Side-chain swaps in a minibinder against Sphingobacterium immunity protein 43

A tryptophan on a β-strand marks the binding site of the target, immunity protein 43 of a polymorphic toxin system from Sphingobacterium. The site also holds basic side chains and a group of tyrosines. All structures and outcomes described here were computed from models of the interface, and none was measured.

Target sequence: MKIGRTLFWFKDGDEQLNKLTDDFFGLGFLLNRLLNEKYDGKKIKFINIDFFTENTFKLYPILPKEAPYCYNGHLRYYGVFDFHLFESFSYEERYNFVWEKAHKYLIEAAKNNKNPKLIEAVNYAYKKGLELELNPDFRVIDVFIPIDGKEVRASIWILFQKDGMASKFTLQSSENLIFEQVLDKTEKGVEIFLEMYKSIAIENGNIVIKGRKDIASLPVKIPLSKIII

Starting 83-residue minibinder: MVAPIEALMSDIMEEYIEKGADFDYNKAKNKLKKQAKEQGLDKKQLEFLLKFYEKELRAMFFDVEEEKVEEAFKVVKKIIEDI

The two are predicted to dock like this:
């Protein structure tokens, strides 16, 4: 991975707007994932995209309002926003606002850092995110396995929920959901959760979900007798 | 051009976590003190900026044990108090 993390931060004056920051945790992961699908440049440790009010910049005039910086693999943009106007937005409008601003801010940051490969990745991520309707949920494993003579799509989803993250196993036949089971739940931002699953296979009459040896809940075995095609 | 103070704070935390017993406290303090003077920041402003960036600074070390991250954050806090 060439970009370590991408995070959104919201502040008003000296107050961290923690609920807003948490609400955009999933969108930050979506942006980071999409950037890494395209970006093949030099390593970036962190991308931080700020949404600070005028009150914040008044208290800290040294902060480079509406400007990027890059230092030692840290890329940051000090964005400004109107908190009261933002609160008047619908949920969907808030997400689109942040996505559009992130695009503009990262293009400016990439130009300032003379990083044309990041410009390409940012443009890709912007368009792809809109195609995904800004939904951060994704398949971490997506394979076909034979069940009863048919090729069945077996997937492990990572879901970004209001109060945390969940993993879910699904089976689909011709786009029809035929089985689903929540595998695990965790706190927001637990990166091991994104990497702990390794394979789905059929062994001795079971669907076997394997992963890292140090994860006590793995392997998961689901009897084929529970699957009704 | 100029390293923002929060990037220097994060570098201090990273160095503490990496070096452990080999961490040079006085070198880190002198570096932070020099940068603060160059940027016109006094001790009170540094304390405020540390609190302002606390969540971001901790988030940078998501793959490090929470106890160790807490130690590193306290090192930066102590350095600022000693300035």
């Amino acid at each position: 991975m060439k970009i370590g993390r991408t995070l959104f931060w919201f502040k008003d004056g000296d107050e961290q707007l923690n609920k807003l920051t948490d609400d955009f945790f999933g969108l930050g992961f979506l942006l980071n994932r999409l950037l890494n699908e395209k970006y093949d440049g030099k390593k970036i440790k962190f991308i931080n995209i700020d949404f600070f009010t005028e009150n914040t910049f008044k208290l800290y005039p040294i902060l480079p309002k509406e400007a990027p910086y890059c230092y030692n693999g840290h890329l940051r943009y000090y964005g400004v926003f109107d908190f009261h106007l933002f609160e008047s937005f619908s949920y969907e409008e808030r997400y689109n606002f942040v996505w559009e601003k992130a695009h503009k801010y990262l293009i400016e940051a990439a130009k300032n850092n003379k990083n044309p490969k990041l410009i390409e990745a940012v443009n890709y991520a912007y368009k792809k995110g809109l195609e995904l309707e800004l939904n951060p949920d994704f398949r971490v494993i997506d394979v076909f396995i034979p069940i009863d003579g048919k090729e069945v799509r077996a997937s492990i989803w990572i879901l970004f929920q209001k109060d945390g993250m969940a993993s879910k196993f699904t089976l689909q036949s011709s786009e029809n959901l035929i089985f689903e089971q929540v595998l695990d739940k965790t706190e927001k931002g637990v990166e091991i959760f994104l990497e702990m699953y390794k394979s789905i296979a059929i062994e001795n009459g079971n669907i076997v979900i394997k992963g890292r040896k140090d994860i006590a809940s793995l392997p998961v075995k689901i009897p084929l007798s529970k699957i009704i095609i | 051009m100029v390293a923002p103070i929060e990037a220097l704070m994060s570098d201090i935390m990273e160095e503490y976590i990496e070096k452990g017993a080999d961490f040079d406290y006085n070198k880190a303090k002198n570096k932070l003190k020099k940068q603060a003077k160059e940027q016109g920041l006094d001790k009170k402003q540094l304390e405020f900026l540390l609190k302002f960036y606390e969540k971001e600074l901790r988030a940078m070390f998501f793959d490090v044990e929470e106890e160790k991250v807490e130690e590193a954050f306290k090192v930066v806090k102590k350095i600022i108090e000693d300035i």

The binder met the target mainly through helix 1, near target Tyr69 and Tyr71, and helix 3, near target Trp9, Lys11 and Tyr60. Each variant was compared with the parent sequence, meaning the best design up to that point.

(1) For F62M, the prediction was that binding improved. In the loop after helix 3, binder Phe62 had rested against target Arg5 and Glu191. Methionine touched Arg5 and Gly189, and binder Asp63 gained a salt bridge to Arg5, perhaps helped by its more flexible neighbour. The swap was carried forward.

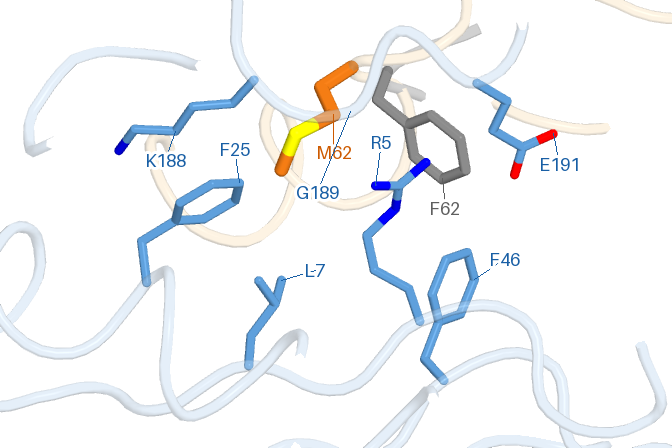
F62M near target Arg5, Gly189 and Glu191, with the old side chain gray, the new one orange and target residues blue. Only one of the repeated predictions is pictured each time, with dashes for its possible hydrogen bonds; the discussion ignores those that don't recur across predictions.

(2) In the presence of F48W/Y53F, modelled binding appeared enhanced. On helix 3, Trp48 kept the contact with target Tyr60 and added a hydrogen bond that a phenylalanine ring cannot offer. Phe53 gave up the hydrogen bond to target Tyr78 and lay against Leu63 and Arg76, while binder Ala7 reached target Tyr69. Neither swap could be credited alone, and both entered the parent sequence.

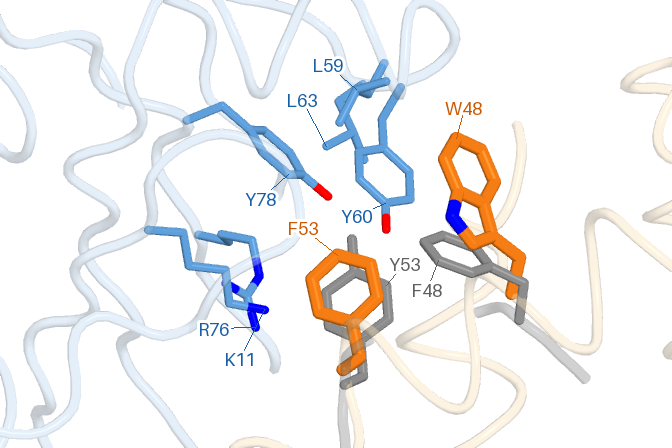
F48W/Y53F with target Tyr60, Leu63, Arg76 and Tyr78.

(3) P4L pushed predicted binding downward. Leucine in the N-terminal loop touched target Tyr69 and Tyr71 as proline had, but binder Glu6 lost its hydrogen bonds to Tyr69 and Tyr78. The rigid proline ring may have helped position the start of helix 1.

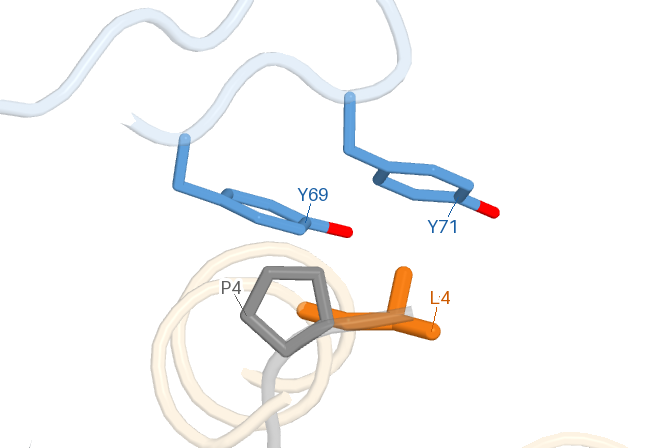
P4L beside target Tyr69 and Tyr71.

(4) Variant E56Q/A59I was computed to be strongly affinity-lowering. On helix 3, Gln56 exchanged a salt bridge with target Lys11 for a hydrogen bond to Arg76, and the bulkier Ile59 lost alanine's backbone hydrogen bond to target Arg5. Both still touched Trp9. Either loss could have outweighed the benefit of removing a negative charge near target Asp50.

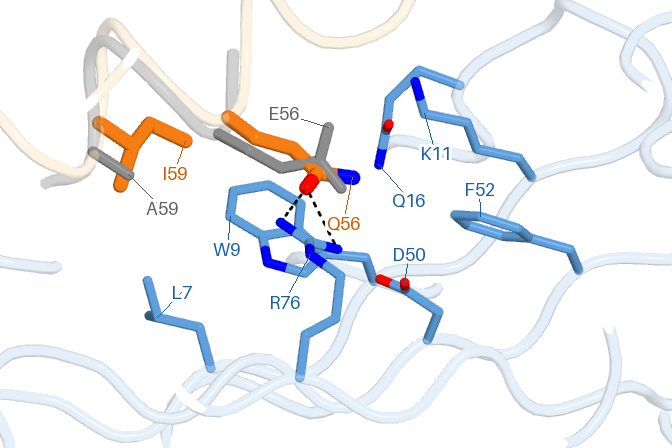
E56Q/A59I with target Trp9, Lys11, Asp50 and Arg76.

(5) When the binder carried P4A, its expected affinity fell. Ala4 gained a backbone hydrogen bond to target Tyr69 but left Tyr71. Binder Ala3 shifted from Tyr71 to Tyr69, Glu6 lost Tyr69, and Val2 reached target Ile62 and Leu63. This rearrangement again suggested that proline organised the loop.

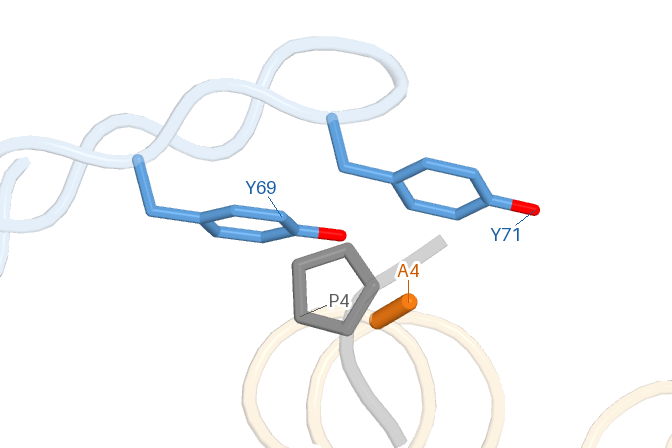
P4A beside target Tyr69 and Tyr71.

(6) For L8V/M62N, the prediction was that binding held steady. On helix 1, the shorter Val8 only grazed target Tyr71, which leucine had pressed against, and binder Pro4 also lost that ring. Asn62 traded methionine's contact with target Gly189 for Arg5 and a hydrogen bond to Glu191. Gains and losses may have cancelled, and neither swap was kept.

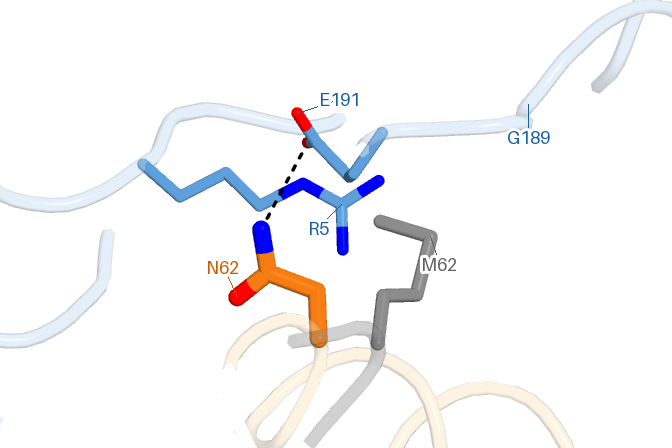
M62N with target Arg5, Gly189 and Glu191.

(7) With E6K/E14N present, modelled binding appeared greatly diminished. On helix 1, Glu6 had hydrogen-bonded to target Tyr69 and Tyr78 and paired with Arg76, while Glu14 had paired with target Lys45. The variant could not be placed reliably, so its contacts were unknown. Removing acids that faced basic residues, and putting lysine near Arg76, was a plausible cause.

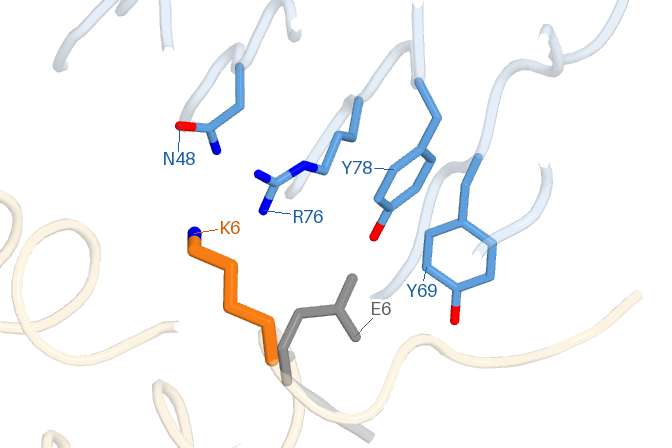
E6K with target Tyr69, Arg76 and Tyr78.

(8) A3Q/Q39M left predicted binding about where it was. Gln3 in the N-terminal loop touched target Tyr71 as alanine had, and Met39 on helix 2 made a fuller contact with target Ile62 than glutamine did. The added nonpolar contact brought no evident benefit, and the parent sequence was retained.

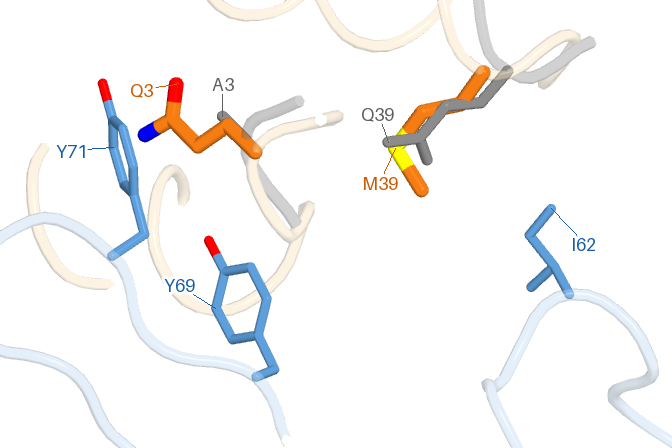
A3Q/Q39M with target Ile62, Tyr69 and Tyr71.

(9) Variant E6N was predicted to be affinity-lowering. Asn6 kept a hydrogen bond to target Tyr69 but lost the one to Tyr78 and the salt bridge to Arg76. This single swap suggested that glutamate's reach, its charge or both mattered here.

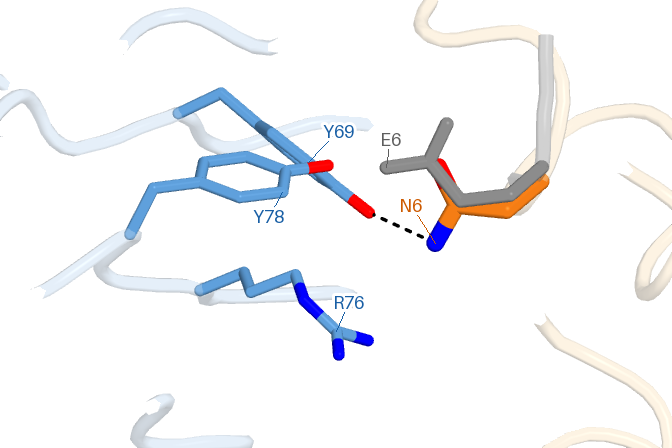
E6N with target Tyr69, Arg76 and Tyr78.

(10) When the binder carried E56L, its expected affinity fell sharply. Leu56 lay against target Trp9 and Asn48 but could not pair with Lys11. Binder Phe52 also lost its backbone hydrogen bond to Lys11, and Ala59 left Trp9. A hydrophobic side chain appeared to suit this charged spot poorly, even though glutamate sat near the like charge of target Asp50.

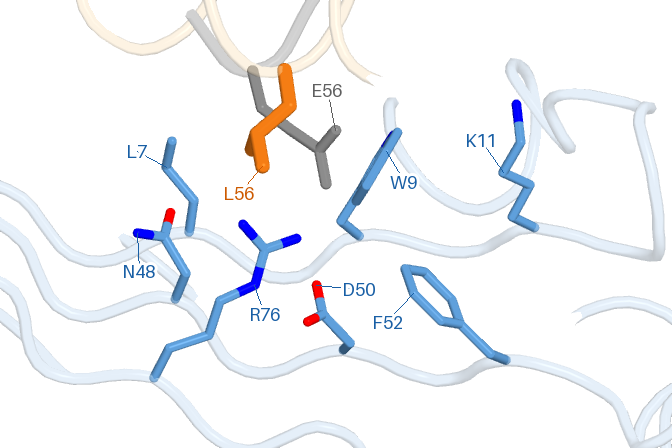
E56L with target Trp9, Lys11, Asn48 and Asp50.

(11) For E6M/A59E, the prediction was that binding deteriorated severely. Met6 merely brushed target Arg76 and made none of glutamate's polar bonds. Glu59 stayed on target Trp9 but, like isoleucine earlier, lost the backbone hydrogen bond to Arg5. Binder Ala7 and Phe53 parted from target Tyr69 and Leu63, respectively. The cost could not be divided between the swaps.

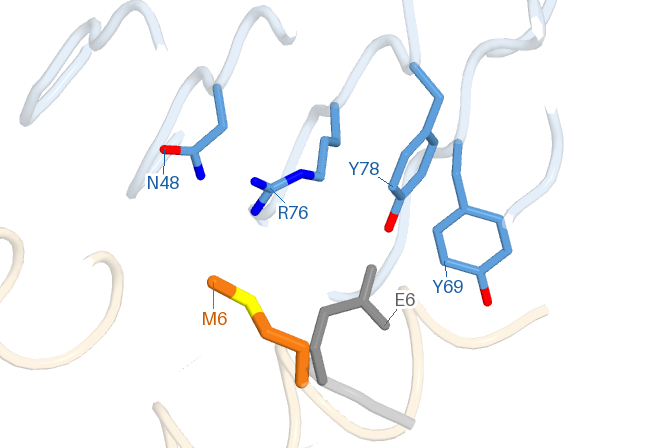
E6M with target Tyr69, Arg76 and Tyr78.

(12) In the presence of P4E/L8I, modelled binding appeared diminished. Ile8 preserved leucine's contact with target Tyr71, while Glu4 kept Tyr71 but lost Tyr69. The preceding binder residues shifted as they had with P4A, and Glu6 lost its hydrogen bond to target Tyr78. This fitted a structural role for proline, although L8I may have contributed.

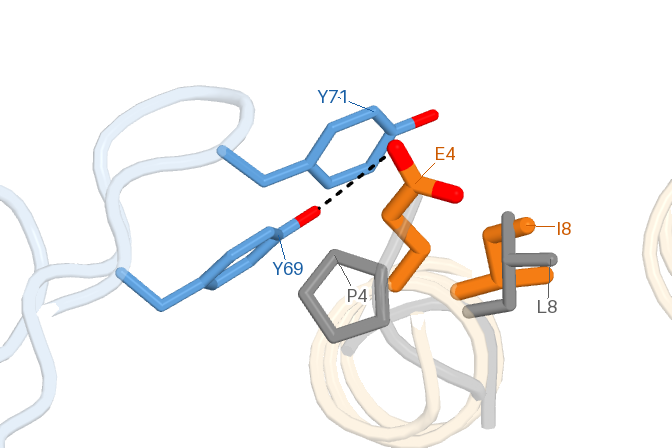
P4E/L8I beside target Tyr69 and Tyr71.

(13) A7G/F52L pushed predicted binding downward. Without alanine's methyl group, position 7 on helix 1 lost target Tyr69 and scarcely reached Tyr71. On helix 3, Leu52 kept target Lys11, Asp14 and Tyr60 but lost target Phe52, Thr56 and Leu63, and its backbone hydrogen bond moved from Lys11 to Gln16. Binder Glu6 and Asp11 also lost hydrogen bonds. Either smaller side chain could have loosened the fit.

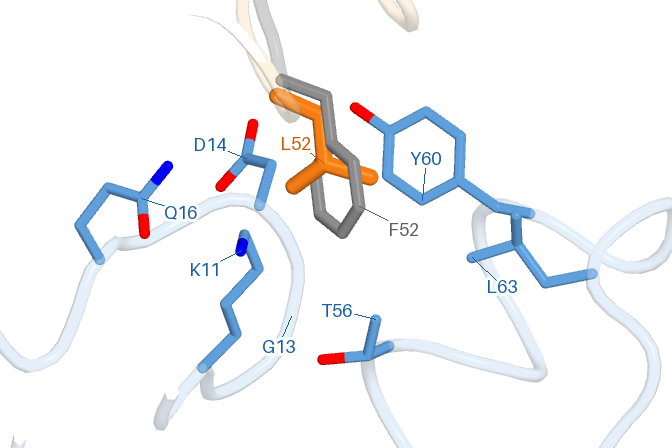
F52L with target Lys11, Gln16, Thr56, Tyr60 and Leu63.

(14) Variant P4S was computed to be affinity-lowering. The small, polar Ser4 only skimmed target Tyr69 and lost Tyr71. No other contacts changed, which suggested that proline's own fit against the tyrosines counted as well as its rigidity.

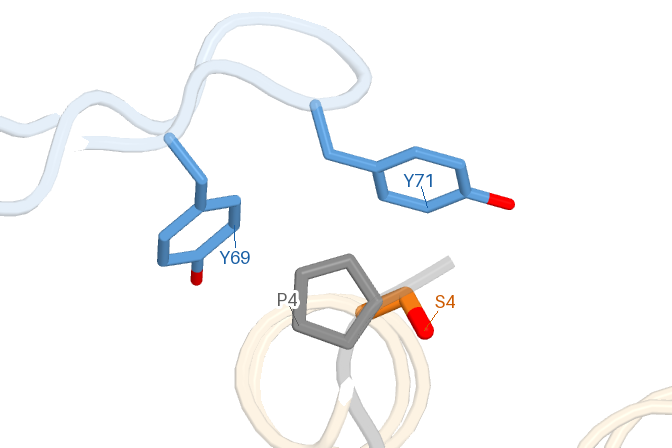
P4S beside target Tyr69 and Tyr71.

(15) When the binder carried F52Y, its expected affinity held steady. Tyr52 left target Phe52, Thr56, Tyr60 and Leu63 but stayed with Lys11 and Asp14, adding hydrogen bonds to Gln16 and the Gly13 backbone. Binder Ala3 gained a hydrogen bond to target Tyr69 as Glu6 lost one. The new polar contacts may have offset the lost packing, and the swap was not kept.

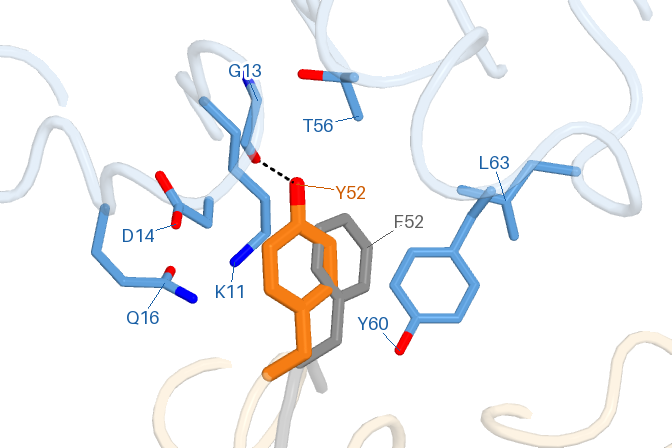
F52Y with target Lys11, Gly13, Asp14, Gln16 and Tyr60.

(16) For P4E/E6T, the prediction was that binding deteriorated. Glu4 touched target Tyr69 and Tyr71 and hydrogen-bonded to Tyr69, and the binder's first residues found new contacts. Thr6, however, made no lasting contact in place of glutamate's bonds to target Tyr69, Arg76 and Tyr78. Earlier single swaps had shown both positions to be sensitive, so either could have been responsible.

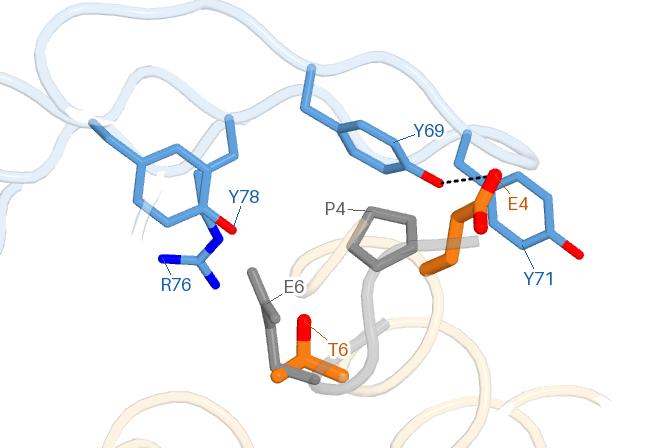
P4E/E6T with target Tyr69, Tyr71, Arg76 and Tyr78.

(17) With F52D present, modelled binding appeared greatly diminished. Asp52 formed a salt bridge with target Lys11 but lost the backbone hydrogen bond and all the packing of the ring, including that with target Phe52, Tyr60 and Leu63. Binder Glu6 also left target Tyr69. A charge pair apparently could not replace a large aromatic surface.

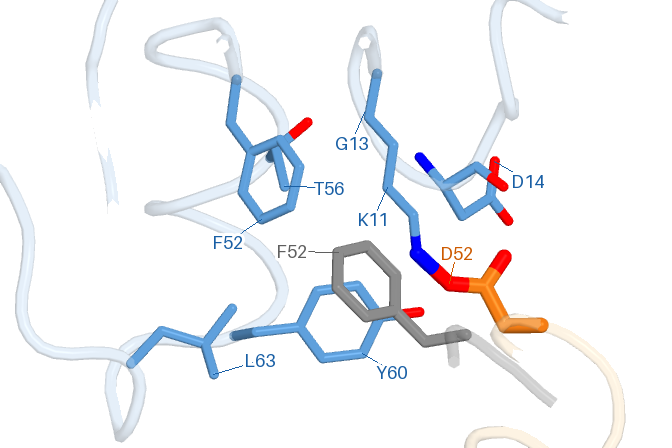
F52D with target Lys11, Phe52, Thr56, Tyr60 and Leu63.

(18) M60H pushed predicted binding strongly upward. Near the end of helix 3, His60 kept methionine's contact with target Phe46 and gained a hydrogen bond to Asn48, although a backbone hydrogen bond to Arg5 was lost. The imidazole ring, both flat and polar, probably suited a spot where an aromatic ring adjoins an amide. The swap was kept.

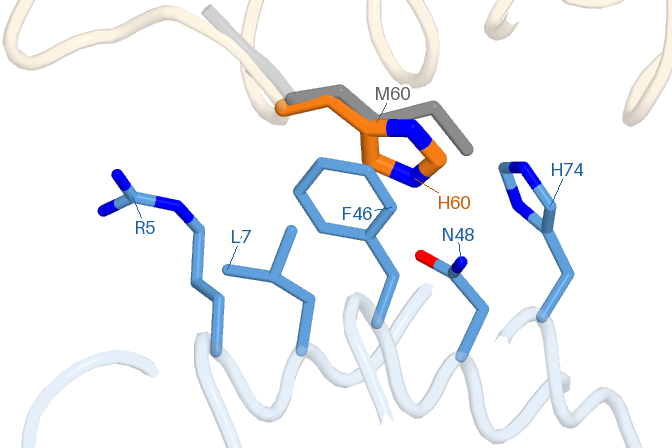
M60H with target Arg5, Phe46 and Asn48.

The best design overall carried F48W/Y53F/M60H/F62M. Its interface was modelled with confidence, and it was predicted to bind far better than the starting design.

Final sequence: MVAPIEALMSDIMEEYIEKGADFDYNKAKNKLKKQAKEQGLDKKQLEWLLKFFEKELRAHFMDVEEEKVEEAFKVVKKIIEDI

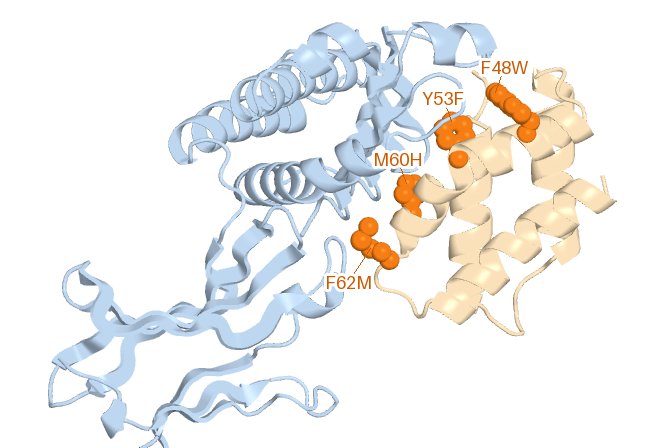
The final complex, with the target pale blue, the binder pale orange and side chains that differ from the start as orange spheres.

The predictions favored a binder that met the target's basic residues with acids and its aromatic patches with rings. Near the N-terminus, they favored Pro4 against target Tyr69 and Tyr71, and Glu6 within reach of Tyr69, Arg76 and Tyr78. On helix 3, they favored an aromatic residue at 52, either phenylalanine or tyrosine, Glu56 paired with target Lys11, and His60 against target Phe46 and Asn48. Trp48 and Phe53 were favored as a pair near target Tyr60 and Leu63, as was Met62 beside target Arg5.

Binder positions 3, 8 and 39 tolerated some change in paired swaps. The models disfavored replacing Pro4, removing the charge of Glu6 or Glu56, and placing a small acid at 52. Glycine at 7, asparagine at 14 and larger residues at 59 also appeared in variants with weaker predicted binding, but only alongside other swaps, so the case against them was less certain.